# Shaping a nanobody against general secretion pathway protein G

The target is general secretion pathway protein G from Desulfobotulus, possibly one domain of it: MIDILQRLVLAAAVSGAIALNMDEIQGFYEETMTASQRVTAAGDLRSISIMLDYEFMQSGRYPSERNFERWLQQRFQENELRELNRDQWGNTYRYSTGPDRRSFVLASAGPDGEFDTEDDMIRTGP

The starting binder is a 124-residue nanobody: QVQLVESVGGLVQPGDSLRLSCAASGPLSYFRHLAWFRQVPGKEREFVSHIVLDITTRYADSVEGRFTISRDSAKRTVYLQMNTLAPEDTAAYYCAATTDEMIYPRNPKSYDSWGQGTLVTVSS

Here is the predicted structure of the unmutated complex.
Amino acid sequence: MIDILQRLVLAAAVSGAIALNMDEIQGFYEETMTASQRVTAAGDLRSISIMLDYEFMQSGRYPSERNFERWLQQRFQENELRELNRDQWGNTYRYSTGPDRRSFVLASAGPDGEFDTEDDMIRTGP
Amino acid sequence: QVQLVESVGGLVQPGDSLRLSCAASGPLSYFRHLAWFRQVPGKEREFVSHIVLDITTRYADSVEGRFTISRDSAKRTVYLQMNTLAPEDTAAYYCAATTDEMIYPRNPKSYDSWGQGTLVTVSS
Repeated sequence: MIDILQRLVLAAAVSGAIALNMDEIQGFYEETMTASQRVTAAGDLRSISIMLDYEFMQSGRYPSERNFERWLQQRFQENELRELNRDQWGNTYRYSTGPDRRSFVLASAGPDGEFDTEDDMIRTGP
Repeated sequence: QVQLVESVGGLVQPGDSLRLSCAASGPLSYFRHLAWFRQVPGKEREFVSHIVLDITTRYADSVEGRFTISRDSAKRTVYLQMNTLAPEDTAAYYCAATTDEMIYPRNPKSYDSWGQGTLVTVSS
């Protein structure tokens, strides 16, 4: 009887220690992943912007809003870049251009996947 | 270096309209992003509206449909048209700008040029 209680107390202590260590490890992992995703997302927007500027230099216009998704898919495949058709959180980019297609606005909705929120990241060019 | 100066605000009645202007000391073409923020004393500065180039605009949910941001590069001025004003809109209004190409438009830390602010009071 007493030996069973001692085993239960030890099991609870061990379980508590594991839970505390797992919580700390999970918190560090999530913090590191969030920071890494934000850095990569900024880099991805910059990479797409460079490809957009190259298109502008070659043809005198940025891609149309209608053709942007296809244009992006083709460009990352042709340049052997990793897939850039979605942001770090799996959402499509919002792309807008001026009426003469000589400027652009490129937006990522960020972690919440909703545009026009606190975590939107917006880049403009040229 | 470039200074932003808001127009004089005012005291208005609920349902009134008011247009704020923000004059820049240099060409607006230097700024990629322009925005309005507001602040009630004792609270954090709150996003109101954002315009990038002349292409897209964004609004806080509380003002969408009532407020309109615009710019006039020839006059070096950014505007905030405020319609259907309510007591909840009482605040100090600030215009903000940045030359940065990539920002989080709703975050005040994204902006490096700020006006001094102008008070808008909507009587209750």

The target's site includes a strand surface around Ser96 and Val105, an acidic loop from Asp116 to Asp120, a strand from Met121 to Gly125, and helical Ala42 and Leu45. Numbering runs sequentially along each chain, without an antibody scheme. Changed residues are always the nanobody's, and those they touch are the target's.

Every structure here is modelled, and every effect on binding is a computational judgment of that model, with nothing measured. Each variant is compared with the reference, the best design up to that point.

## CDR2 and its neighbors

What happens with Ile55 to Gln and Thr56 to Leu? In CDR2, Ile55 lies against Ser96 to Gly98 and Ser103 to Val105, while Thr56 grazes Ser96 and Val105.

Prediction: The pair is disfavored, and no reliable pose emerges. Losing isoleucine's nonpolar packing may be responsible, though neither change is isolated.

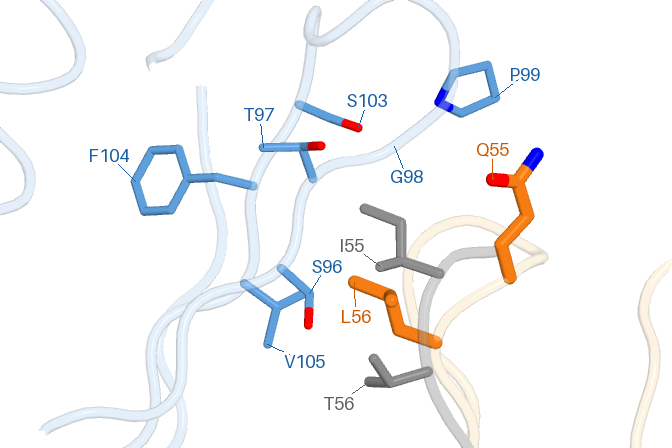
Ile55 to Gln and Thr56 to Leu near Ser96 and Val105, with old side chains gray, new ones orange and target residues blue. Dashes in these pictures mark polar contacts in a single prediction; the description keeps to bonds found in a majority of the models.

What about Ile55 to Glu alone, on that same surface?

Prediction: The effect is strongly negative, and the pose is uncertain. A charge is probably costly where this side chain packs so closely.

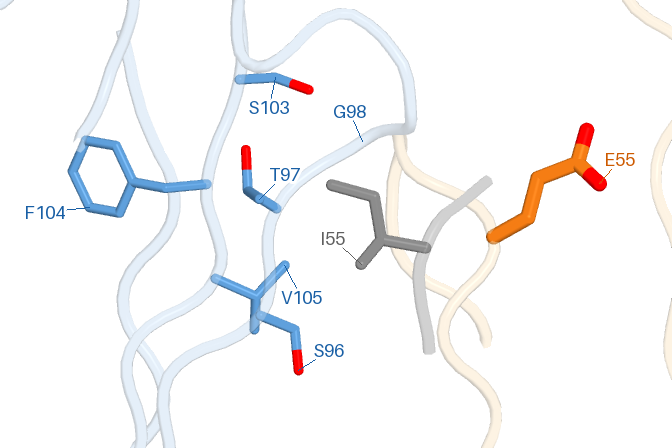
Ile55 to Glu, overlaid on the reference pose near target Ser96 and Val105.

How do Arg58 to Ala and Ile103 to Leu fare? Arg58 forms a salt bridge with Asp116, contacts Ile122 and sits near positively charged Arg94. In CDR3, Ile103 makes a backbone hydrogen bond with Ile122.

Prediction: The pair is harmless but no improvement, so the reference stays. Leu103 keeps the bond, and Ala58 only brushes Asp116. Relief from Arg94's repulsion may offset the lost salt bridge.

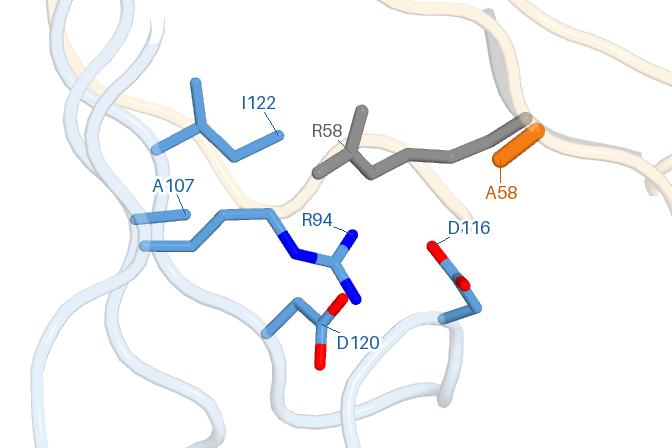
Arg58 to Ala near target Arg94, Asp116 and Ile122.

What follows from Leu53 to Phe, Thr56 to Phe and Arg106 to Tyr? Leu53 skims Ser103, Phe104, Thr124 and Gly125, and Thr56 skims Ser96 and Val105. Arg106, in CDR3, lies along Asp116 to Glu118 and bonds to Asp116's backbone.

Prediction: The trio is helpful and becomes the reference. Phe53 packs against Ser103, Thr124 and Gly125; Phe56 against Ser96, Thr97, Phe104 and Val105; and Tyr106 against Asp116, Thr117 and Asp120. The binder's Ile55 leaves Ser96 and Thr97. The rings probably fill loosely occupied space, but their shares cannot be separated.

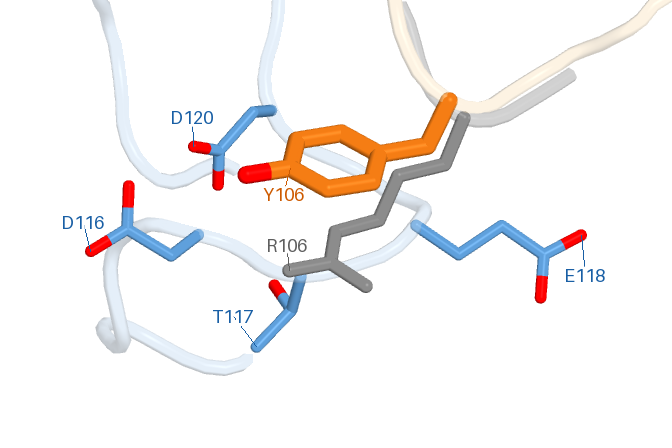
Arg106 to Tyr beside target Asp116, Thr117 and Asp120.

## CDR3 along the target strand

Can the interface take Ile103 to Asp? Ile103 now packs against Ile122 as well as bonding to its backbone.

Prediction: The change is very harmful, leaving no dependable pose. Aspartate probably suits neither this nonpolar neighbor nor the nearby acidic loop.

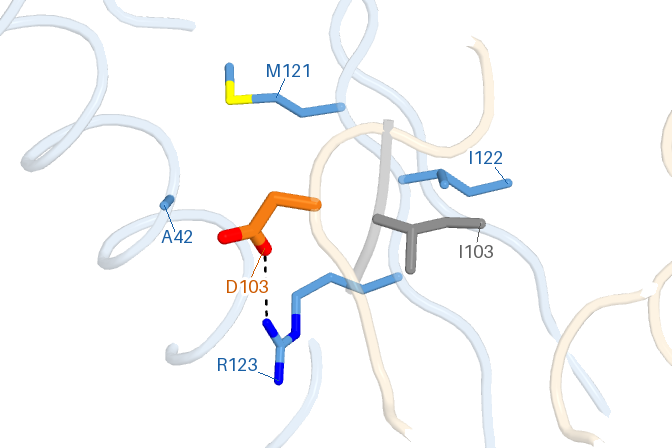
Ile103 to Asp near target Met121, Ile122 and Arg123.

What of His50 to Glu, Glu101 to Thr and Ile103 to Met? His50 grazes Ile122, which Ile103 holds. Glu101 forms a salt bridge with Arg123 and a backbone bond with Thr124.

Prediction: The calculation disfavors this variant. Both backbone bonds survive, Met103 still packs against Ile122, and Glu50 stays marginal. The vanished salt bridge is one plausible cause.

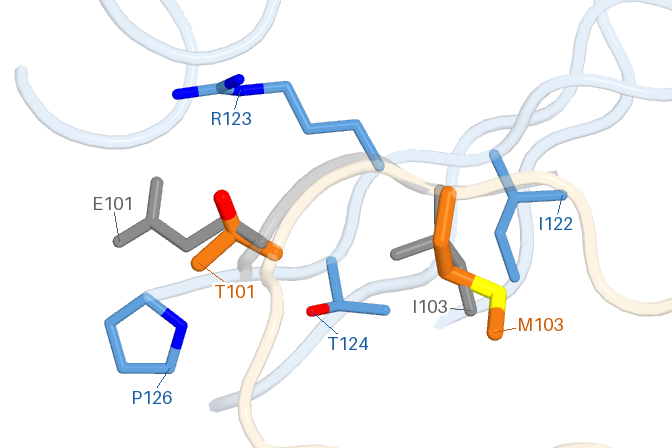
Glu101 to Thr and Ile103 to Met along target Ile122 to Thr124.

What does Tyr104 to Pro do? This CDR3 ring rests on Asp119, Asp120 and Met121.

Prediction: The effect is severely negative, with no convincing pose. Proline removes the aromatic surface and may distort the neighboring backbone pairing.

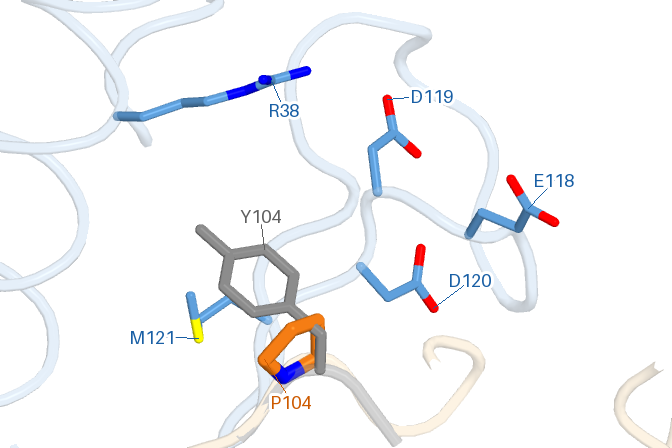
Tyr104 to Pro beside target Asp119 to Met121.

How about Arg32 to His, Tyr104 to Lys and Pro105 to His? Arg32, in CDR1, hydrogen-bonds to Thr124 and Pro126. Tyr104 covers Asp119 to Met121, and Pro105 contacts Ile122.

Prediction: The set is strongly disfavored, and its placement is unreliable. Whatever attraction lysine has for the acidic loop apparently cannot make up for disturbing all these contacts.

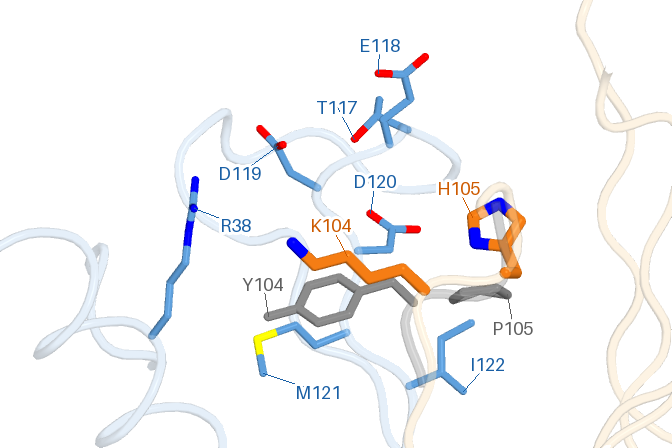
Tyr104 to Lys and Pro105 to His near target Asp119 to Ile122.

## Around Val105, Thr124 and the acidic loop

What comes of Val52 to Ile, a CDR2 residue resting on Thr124?

Prediction: The change is harmful. Ile52 reaches Val105 too, but the binder's Phe53 leaves Ser103, its Arg58 leaves Ile122, and its Arg32 loses a bond to Thr124's backbone. The added bulk may push these neighbors out of place.

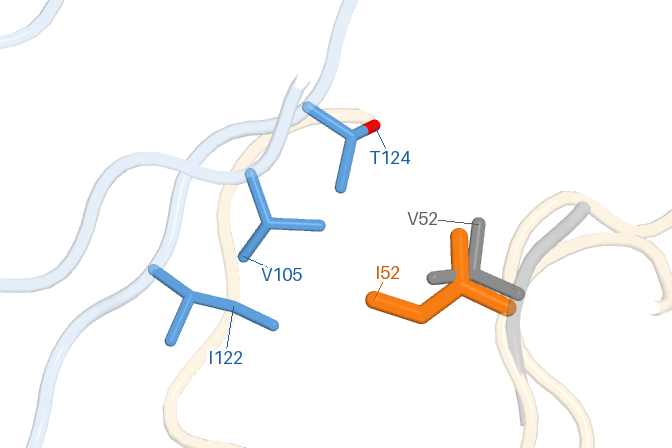
Val52 to Ile among target Val105, Ile122 and Thr124.

Where do Arg32 to Lys, Ile55 to Leu and Phe56 to Thr lead? Arg32 bonds to Thr124 and Pro126, and Ile55 now only brushes Gly98, Pro99 and Ser103. Phe56 covers Ser96, Thr97, Phe104 and Val105.

Prediction: The effect is negative. Leu55 packs against Thr97 and Ser103 to Val105, but Thr56 holds only Val105 and Lys32 makes no hydrogen bonds. Those losses probably outweigh the gain.

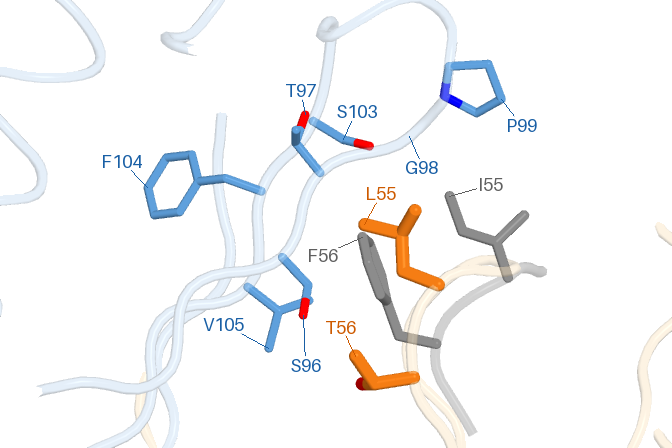
Ile55 to Leu and Phe56 to Thr near target Thr97 and Val105.

What about Phe53 to Leu, Thr57 to Lys and Tyr106 to Lys? Phe53 meets Ser103, Thr124 and Gly125, Thr57 has no stable partner, and Tyr106 meets Asp116, Thr117 and Asp120.

Prediction: Together they are very harmful, and the pose is unresolved. Removing both rings may cost more than any charge attraction returns.

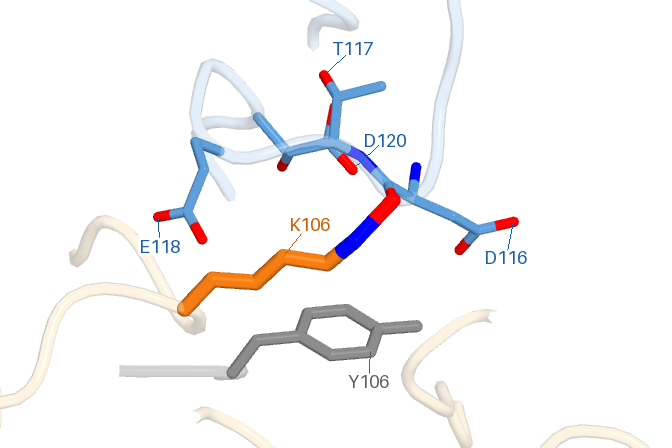
Tyr106 to Lys beside target Asp116, Thr117 and Asp120.

How do Ile55 to Val, Ile103 to His and Tyr106 to Asn compare? Ile55 grazes the Pro99 loop, Ile103 holds Ile122, and Tyr106 lies on the acidic loop.

Prediction: This variant is disfavored. Val55 contacts Pro99, Asn106 bonds to Asp116's backbone, and the binder's Arg58 gains salt bridges to Asp116 and Asp120. However, His103 keeps only its backbone bond, and the binder's Glu101 loses its bond to Thr124. A loosened hold on that strand may explain the result.

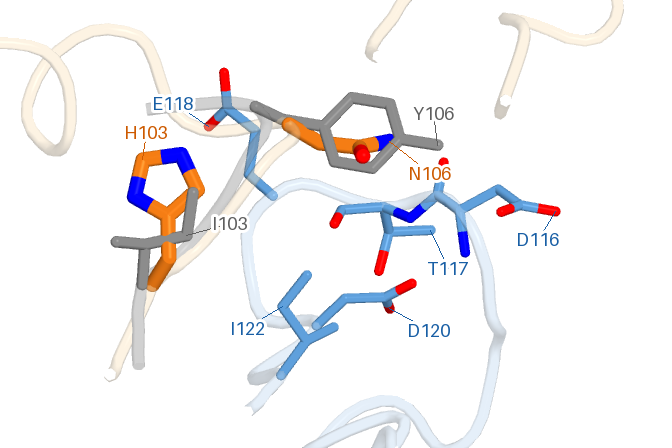
Tyr106 to Asn and Ile103 to His near target Asp116 and Ile122.

What does Arg32 to Asn do alone, given arginine's bonds to Thr124 and Pro126?

Prediction: The effect is negative. Asn32 scarcely reaches Thr124, and the binder's Phe53 slips off Thr124 and Gly125. Arginine's length and multiple hydrogen-bond donors seem to secure this end of the strand.

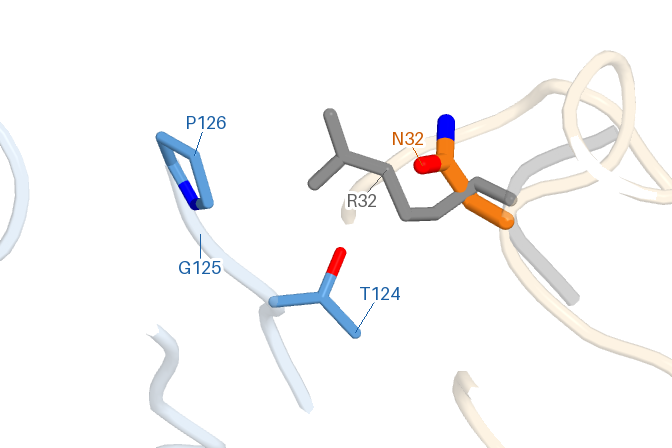
Arg32 to Asn near target Thr124 to Pro126.

## The Pro99 loop and the wider interface

What happens with Ile55 to Glu and Pro108 to Phe? Ile55 lightly touches Gly98, Pro99 and Ser103, while Pro108, in CDR3, has no lasting contact.

Prediction: The pair is favored and becomes the reference. Glu55 packs against Pro99 and hydrogen-bonds to Ser103, while Phe108 finds no steady partner. Glutamate was strongly disfavored here earlier, but Phe56 has since taken over the packing, probably leaving position 55 exposed enough for a charge. An indirect contribution from Phe108 remains possible.

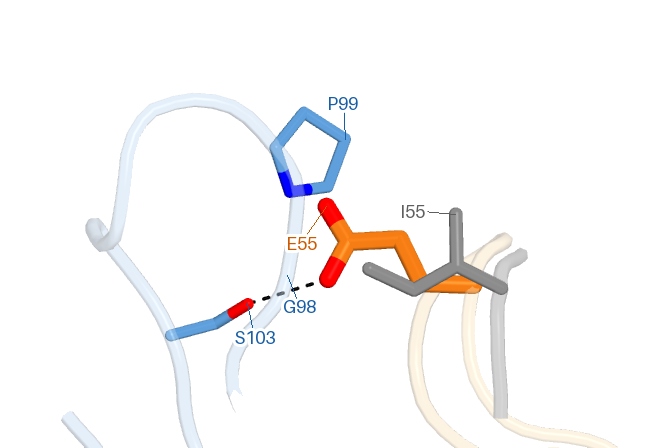
Ile55 to Glu beside target Pro99 and Ser103.

What of Phe53 to Trp, Phe56 to Asn and Tyr106 to Asn? Phe53 touches Ser103 and Gly125, and Phe56 spans Ser96 to Gly98 and Ser103 to Val105. Tyr106 lies on the acidic loop, bonding to Asp116.

Prediction: The effect is strongly negative. Trp53 moves onto Ser96 to Gly98 and Val105, Asn56 keeps only Val105, and Asn106 shifts to Thr117 and Glu118. The binder's Glu55 loses its contacts. One relocated ring apparently cannot replace the original arrangement.

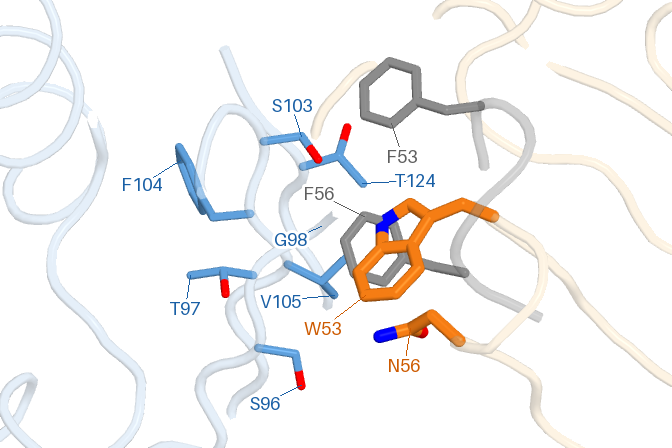
Phe56 to Asn and Phe53 to Trp near target Ser96, Val105 and Thr124.

How do Phe56 to Tyr, Ile103 to Val and Tyr104 to Trp fare? The old residues cover the Val105 surface, Ile122, and Asp119 to Met121, respectively.

Prediction: The calculation strongly disfavors them. Val103 and Trp104 keep the same partners. Tyr56 bonds to Gly98 and Ser103 but leaves Phe104, and the binder's Glu55 loses Pro99 and Ser103. The hydroxyl may compete with glutamate, though the contacts do not fully explain so large a drop.

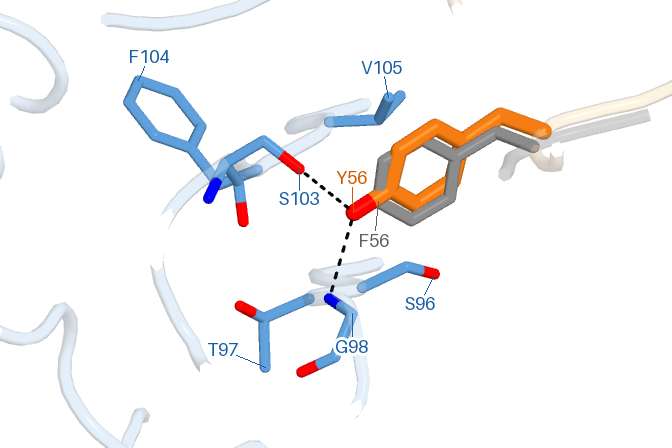
Phe56 to Tyr near target Gly98, Ser103 and Val105.

Does Thr98 to Asn matter, at a CDR3 position with no steady target contact?

Prediction: The change is helpful and gives a new reference. Asn98 also lacks a stable partner. The binder's Phe53 gains packing against Thr124 and its Glu101 against Arg123, while its Arg32 loses a bond to Thr124's backbone. Direct contact cannot explain the benefit, which may come from loop shape.

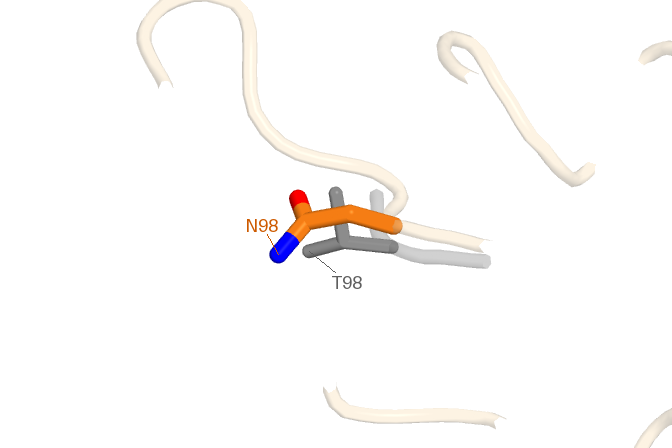
Thr98 to Asn, with no target residue close enough to draw.

What follows from Phe56 to Leu, Arg58 to Phe and Glu101 to Ser? Phe56 covers the Val105 surface, Arg58 contacts Ile122, and Glu101 engages Arg123 and Thr124.

Prediction: The combination is very harmful. Leu56 misses Ser96 and Ser103, Phe58 turns to Val105, and Ser101 bonds to Thr124 but loses Arg123. Thinner packing and the missing salt bridge may both contribute.

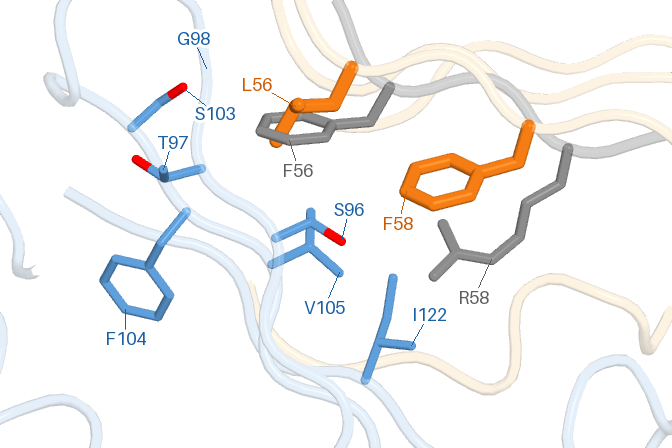
Phe56 to Leu and Arg58 to Phe near target Ser96, Val105 and Ile122.

## What the target wants

The best design carries Leu53 to Phe, Ile55 to Glu, Thr56 to Phe, Thr98 to Asn, Arg106 to Tyr and Pro108 to Phe. It is predicted to be far better than the start, with a confidently modelled interface: QVQLVESVGGLVQPGDSLRLSCAASGPLSYFRHLAWFRQVPGKEREFVSHIVFDEFTRYADSVEGRFTISRDSAKRTVYLQMNTLAPEDTAAYYCAANTDEMIYPYNFKSYDSWGQGTLVTVSS

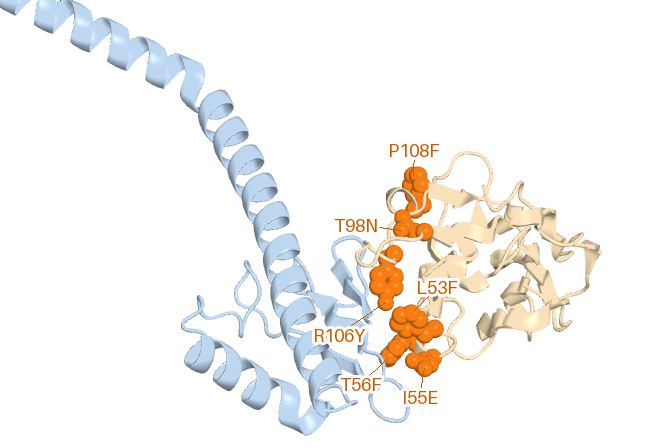
The final complex, with the target pale blue, the binder pale orange and changed side chains as orange spheres.

The predictions favor a CDR3 whose Glu101 and Ile103 pair with the target's backbone at Thr124 and Ile122. They favor an acid at binder position 101 facing Arg123, a nonpolar side chain at 103, and tyrosines at 104 and 106 along the acidic loop. The binder's Met102, never varied, packs against Ala42, Leu45 and Met121.

Elsewhere on the binder, they favor long Arg32 and compact Val52 beside Thr124, Phe53 near Gly125, and Phe56 across the Val105 surface, although the phenylalanines were never tested singly. Glu55 appears suitable once its neighbor supplies the packing, and Asn98 helps indirectly.

They disfavor charge at closely packed nonpolar contacts, proline at 104, extra bulk at 52, shorter side chains at 32, and combinations that give up the aromatic rings or the salt bridge to the target's Arg123.